# Designing a minibinder for a Sphingomonadales nucleotidyltransferase family protein

How does a small protein grip a surface that is partly oily and partly charged? Our target, a nucleotidyltransferase family protein from Sphingomonadales, presents helical alanines and a leucine alongside glutamates and arginines. A binder must cover the nonpolar patch without stranding charges away from water. Every structure and every effect on binding here is computed, not measured.

Target sequence: MDANAALAETLRLLGPRLDAARCSWTVIASAAVALHTGHAAGVGDLDVLLDEAGAAAAFAALGLPLTTGAGTDRFRSRLFGTWHGGPLAVELFAGFELCSSGHWQEVRVEERLEVEFQGVRAYVPSQAELAAMLLRFGREKDRARAAMLSASGRFPSRSGSV

Starting binder, 66 residues: QLTPREYVELVREIFPGFSFREAIKAVMYEFRMAGYSDDEKREGLRVLEEEFGVDESVEDLFRRYN

In silico complex, binder last:
């Protein structure tokens, strides 16, 4: 199964279950970039952010135990689970927080877009919010993925004002 | 934590294809999430205007995108 088909099939199986639970959900990180660009090459799993209000029902609908995300010194969540119902593993987070400059801050999506990927509906942050979110994560792979959102695709292509 | 200028320059370097408005959205989103002050937000908008060669009221942009 090619990468685009694997992402689409995973979303086709996941989305109706989350919708039936009445849980707002947003794909983030590398899969969200793929949903914006149309190309899922290199996407190994999905990261899905759940609204906290519906997250317990969503976990129940997916057959997942209500488990706190153990976290690191940089990331934590009130709920975390991994769902294996499709071709790609799906990591689900509710109450997801990032430690930045010594303060824990919620990872929120303020502008949520509906997109279609190979005929399957999904939700992602706007291009600008996704870009900023990936820079906040501060990892090399996240920065490389964020760059695919640029129309030029070059690194670094311009910084004459530096 | 990056200064407003440093963050704007990072956005411009990584996302050279963003329009003025898209860059504003990205910068202001980060500044809201990371707790930057209103003065820092205004400074980020001023740097974006420099980078794009735009002459709009910083206060109007701040009200619209904050």
């Amino acid at each position: 199964m090619d990468a685009n088909a694997a992402l689409a099939e995973t979303l086709r199986l996941l989305g109706p279950r989350l919708d039936a639970a009445r849980c707002s959900w947003t794909v983030i990180a590398s899969a969200a970039v793929a949903l914006h660009t149309g190309h899922a090459a290199g996407v190994g799993d999905l990261d899905v952010l759940l609204d906290e209000a519906g997250a317990a029902a969503a976990f129940a609908a997916l057959g997942l135990p209500l488990t706190t995300g153990a976290g690191t010194d940089r990331f934590r969540s009130r709920l975390f689970g991994t769902w294996h119902g499709g071709p790609l593993a799906v990591e689900l987070f509710a109450g997801f927080e990032l430690c930045s400059s010594g303060h824990w801050q919620e990872v929120r999506v303020e502008e949520r877009l509906e997109v279609e990927f190979q005929g399957v509906r999904a939700y992602v942050p706007s291009q600008a919010e996704l870009a900023a979110m990936l820079l906040r994560f501060g990892r090399e792979k996240d920065r490389a993925r964020a760059a695919m959102l640029s129309a030029s695709g070059r690194f670094p292509s311009r910084s004459g004002s530096v | 934590q990056l200064t407003p200028r440093e963050y704007v320059e990072l956005v411009r370097e990584i996302f050279p294809g963003f329009s003025f408005r898209e860059a504003i959205k990205a910068v202001m989103y980060e500044f809201r999430m990371a707790g930057y002050s209103d003065d820092e937000k205004r400074e980020g908008l001023r740097v974006l205007e420099e980078e794009f060669g735009v002459d709009e009221s910083v206060e109007d942009l701040f009200r619209r995108y904050n």

Initially, the binder's first helix lays Y7, L10 and I14 against target L135. The following loop places F15 and F18 around target A131. The second helix contributes Y29, M33 and salt bridges from K25, E30 and R32. Each trial mutates the incumbent, the best design so far.

## Trial 1: Q1H and A34L

Would Q1H with A34L be a step backward for this binder?

Result: Yes, predicted binding worsens sharply.

Binder Q1, at the chain's tip, only grazes target S101, while A34 in the second helix brushes Q105 and R136. The variant cannot be placed reliably on the target. Leucine may crowd its polar neighbours, but either mutation could be responsible. Neither is kept.

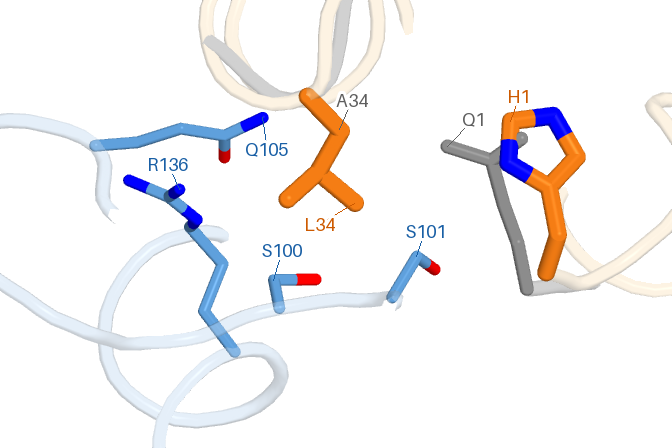
Q1H and A34L, laid onto the earlier pose near target S101, Q105 and R136, with old side chains gray, new ones orange and target residues blue. Each close-up shows one of several predicted models, with close polar atoms joined by dashes; the text counts only contacts that most of the models share.

## Trial 2: E22L

Does E22L do anything to binding at all?

Result: Yes, it strengthens predicted binding.

In the binder's second helix, E22 hardly reaches target Q127 and A128. Leucine rests against both, and binder F15 gains contact with S150. A nonpolar side chain probably covers the alanine's methyl group better than a carboxylate, which prefers water. This variant becomes the incumbent.

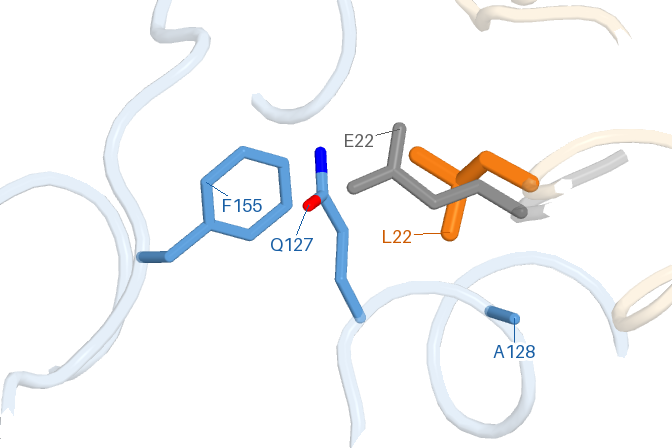
E22L beside target Q127, A128 and F155.

## Trial 3: F15A and F18V

What is the verdict on F15A with F18V?

Result: Strongly detrimental, by prediction.

Both rings belong to the binder's loop. F15 covers target A131, L135, A146 and S150, while F18 meets Q127, A131 and S150. With both shrunk, no trustworthy binding arrangement emerges. Too little side chain probably remains to cover the patch, though we cannot apportion the loss. The incumbent stands.

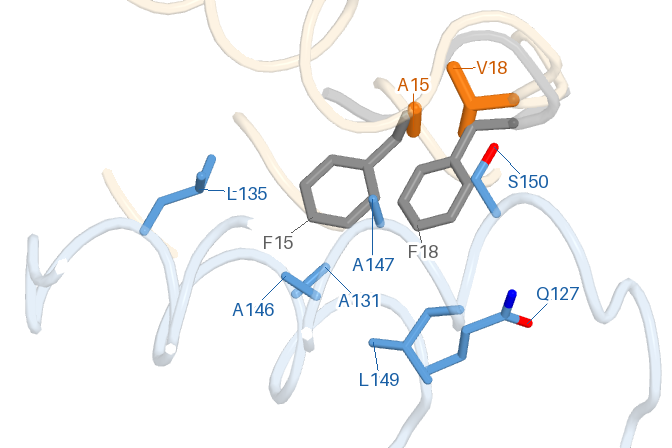
F15A and F18V, laid onto the earlier pose near target Q127, A131, L135, A146 and S150.

## Trial 4: F15Y and E30V

Would the variant with F15Y and E30V outcompete the incumbent for the target?

Result: No, it is predicted to lose by a wide margin.

Tyrosine adds a hydroxyl where binder F15 meets largely nonpolar surface. Valine removes the charge with which E30, in the second helix, pairs with target R136. Either could explain why the complex no longer takes a dependable shape. Both are dropped.

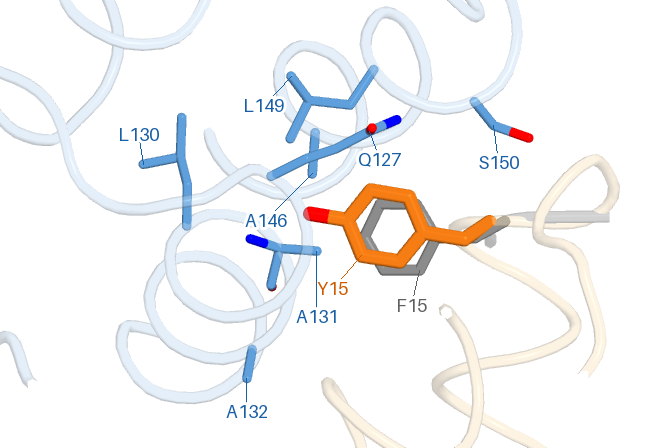
F15Y, laid onto the earlier pose near target A131, A146, L149 and S150.

## Trial 5: Y29G

Would Y29G set this binder back?

Result: Yes, modelled binding deteriorates badly.

From the second helix, Y29 hydrogen-bonds to the backbone of target R108 and lies against E110, E129 and A132. Glycine offers neither ring nor hydroxyl and may also loosen the helix. No convincing pose remains, suggesting that this tyrosine is an anchor. It stays.

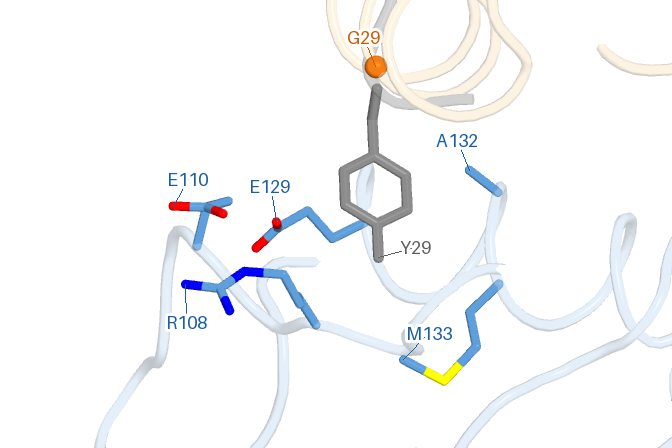
Y29G near target R108, E110, E129 and A132.

## Trial 6: L22H

Does L22H make any difference to binding?

Result: Yes, it greatly weakens predicted binding.

Histidine only skims target Q127 and A128, where leucine sits snugly. Binder L10 also leaves L135, Y29 leaves E110, and the backbone of G17 loses its hydrogen bond to S150. Like the original glutamate, histidine may be too polar for this spot. Leucine is retained.

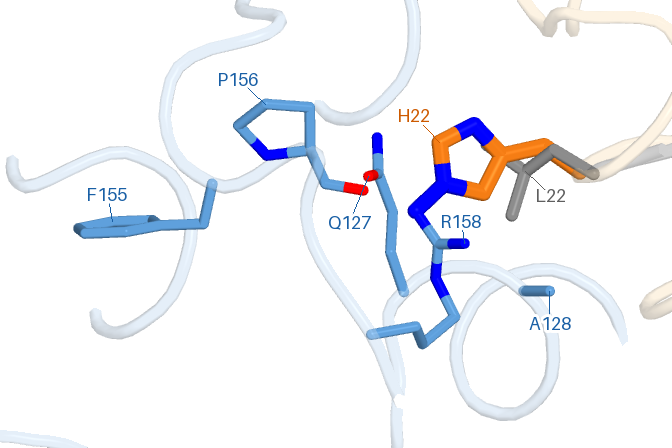
L22H beside target Q127, A128 and F155.

## Trial 7: F18Q

How should we judge F18Q?

Result: Highly detrimental in the prediction.

The loop's phenylalanine spans target Q127, A131 and S150, whereas glutamine holds no lasting contact. The neighbouring G17 bond to S150 goes too, along with the contacts of binder Y7 with L135 and Y29 with E110. A flexible amide seems a poor substitute for a broad nonpolar face. F18 stays.

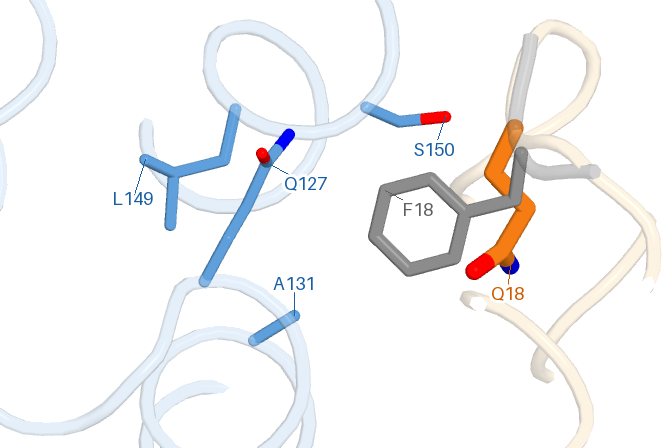
F18Q near target Q127, A131 and S150.

## Trial 8: K25G

Would the K25G variant beat the incumbent to the target?

Result: Plausibly not; the prediction has them about evenly matched.

Glycine removes the second helix's salt bridge to target E111 and merely grazes A128. Binder Y29 also slips off E110. Why so little cost? An exposed ion pair often gains little over leaving both charges in water, which may apply here. The incumbent keeps K25.

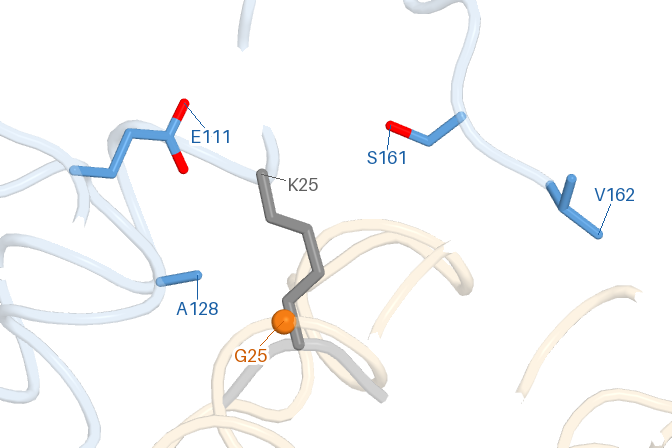
K25G near target E111 and A128.

## Trial 9: Y7W

Would Y7W be a step backward?

Result: Yes, predicted binding falls steeply.

Both rings, projecting from the binder's first helix, touch target L135. Binder Y29 loses E110, but that also happens harmlessly with K25G, so the contacts do not explain this result. Tryptophan is discarded.

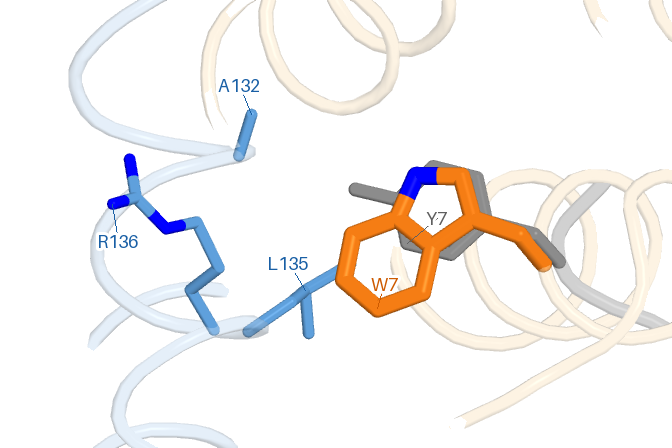
Y7W near target A132, L135 and R136.

## Trial 10: A34R

Does A34R affect binding at all?

Result: Yes, computed binding becomes far weaker.

In the incumbent, the backbone of A34 hydrogen-bonds to target Q105. With arginine, the binder finds no reliable placement. Positive charge near target R136 and R139 could hurt, but bulk would also account for the earlier variant containing A34L. Alanine remains.

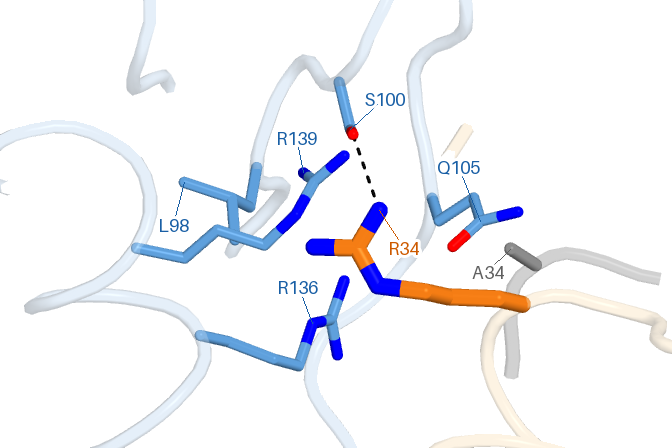
A34R near target Q105, R136 and R139.

## Trial 11: Y7E and I14V

What is the verdict on Y7E with I14V?

Result: Severely detrimental, as modelled.

Both mutations lie in the first helix. E7 trades contact with target L135 for a salt bridge to R139, while V14 keeps L135 but no longer reaches A147. The binder shifts, pulling F15 from A146 and S150 and breaking the G17 hydrogen bond. The new ion pair apparently cannot repay the lost packing, whichever mutation causes it. Neither is kept.

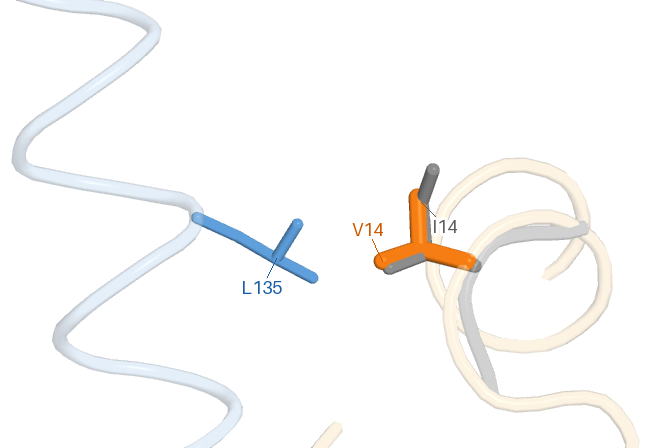
I14V beside target L135, with the old binder laid onto the new pose.

## Trial 12: F15L and E30D

Would the variant with F15L and E30D outcompete the incumbent?

Result: Yes, by the prediction it plausibly would.

In the loop, L15 keeps target A131, A146 and S150 but releases L135. The shorter D30 lies against A132 and R136, without glutamate's salt bridge or backbone hydrogen bond. Binder F18 gains A128, while Y7 and L10 leave L135 and L22 leaves Q127. With so much lost, the contacts alone do not explain the gain. Both mutations enter the incumbent.

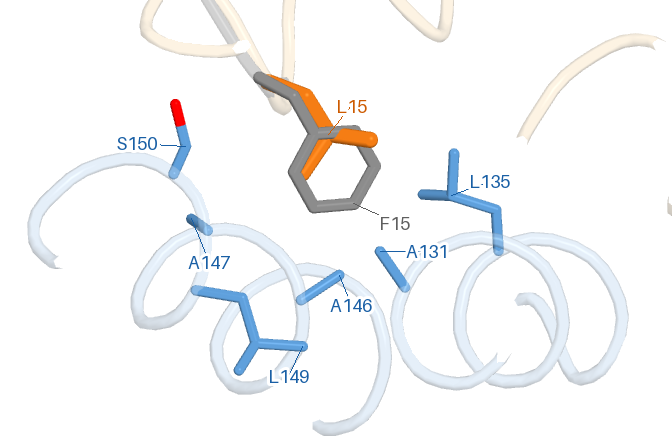
F15L among target A131, L135, A146 and S150.

## Trial 13: A26V and M33E

Would A26V with M33E move this binder backward?

Result: Yes, expected binding is much worse.

In the second helix, A26 lightly touches target A128 and A132, and M33 lies against R108, E110 and R136. The variant has no credible docked position. Branched valine may crowd the alanines, or glutamate may be repelled by E110 despite the nearby arginines. We cannot separate the two, and both are dropped.

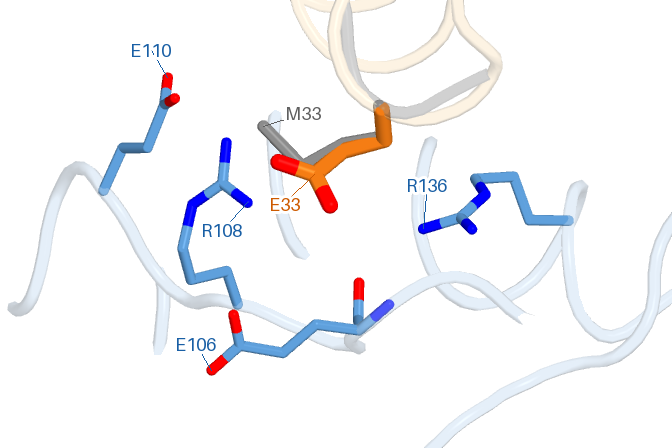
M33E, laid onto the earlier pose near target R108, E110 and R136.

## Trial 14: D30E

Does D30E do anything to binding?

Result: Yes, predicted binding strengthens.

Glutamate gives up target A132 but restores the salt bridge to R136, probably because its extra methylene supplies the reach. Binder L10 regains L135, although Y29 loses E110 and A34 loses its bond to Q105. This new incumbent differs from that of trial 2 only by F15L, so leucine earns credit of its own, perhaps by fitting the patch more comfortably than a rigid ring.

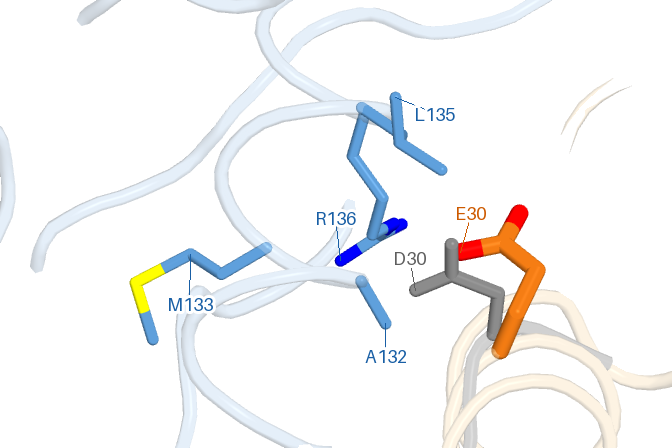
D30E near target A132 and R136.

## Trial 15: G17L

How does G17L fare?

Result: It is predicted to be very detrimental.

The loop's glycine hydrogen-bonds through its backbone to target S150. Leucine instead leans on R143, and the binder moves. V11 and F18 gain L135 and L22 regains Q127, but L10 loses L135, I14 loses A147 and Q1 loses its backbone bond to S101. The loop may need glycine's small size or unusual backbone angles. G17 stays.

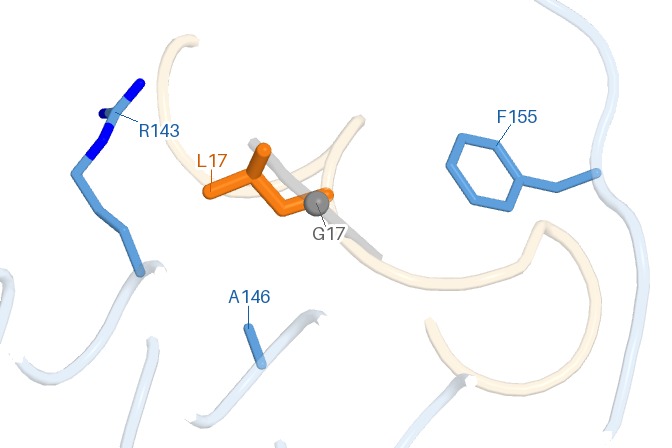
G17L near target R143, A146 and F155, with the old binder laid onto the new pose.

## Trial 16: Q1F and I14M

Would the variant with Q1F and I14M outcompete the incumbent?

Result: No, in the model it would plausibly lose.

F1 preserves the backbone bond to target S101. In the first helix, M14 keeps L135 but swaps A147 for R143. Binder L15 gains L135 and a backbone bond to S150, and R32 packs against E110, while L10 loses L135. Methionine may fit less snugly than isoleucine, but neither the contacts nor the paired mutations settle the cause. Neither is kept.

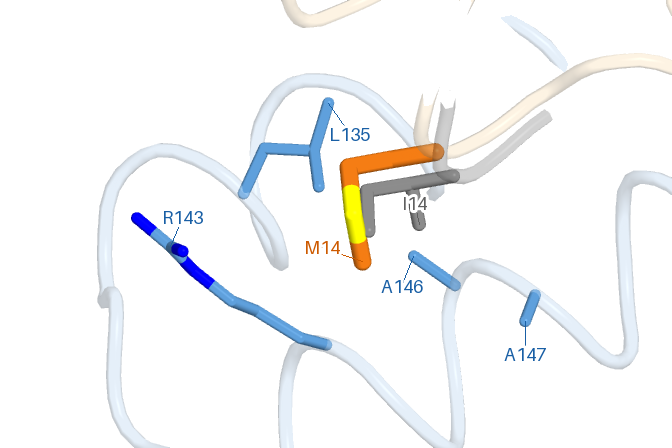
I14M near target L135, R143 and A147.

## What does this target want?

The best design comes from trial 14 and carries F15L and E22L. It has a confidently modelled interface and is predicted to bind far better than the start.

Final sequence: QLTPREYVELVREILPGFSFRLAIKAVMYEFRMAGYSDDEKREGLRVLEEEFGVDESVEDLFRRYN

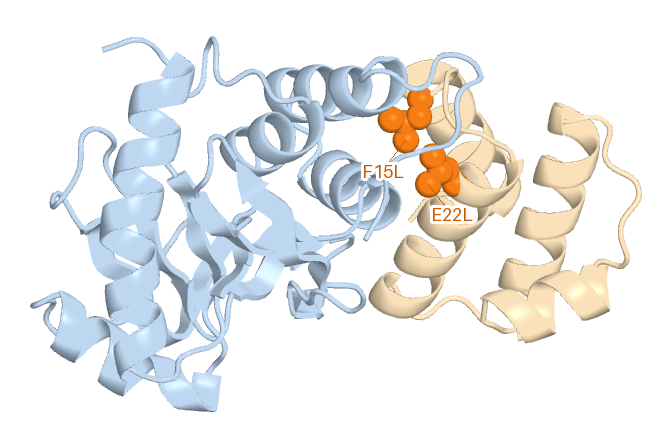
The whole final complex, with the target pale blue, the binder pale orange and side chains that differ from the start as orange spheres.

The predictions favor nonpolar cover for the target's helical patch: binder L10 and I14 on L135, leucine at 15 against A131 and A146, and F18 across Q127, A128 and A131. Glycine at 17 accompanies the loop's hydrogen bond to S150. Leucine is preferred at 22, although its direct contacts fade in the final model.

Along the second helix, they favor Y29 reaching the backbone of target R108 and glutamate at 30 pairing with R136. Binder M33 and R32 also meet E110, though neither is tested alone, while the K25 side chain appears dispensable.

They disfavor histidine at 22, glutamine at 18, glycine at 29 and extra bulk at 7, 17 or 34. A new contact is no bargain if it displaces the packing around it.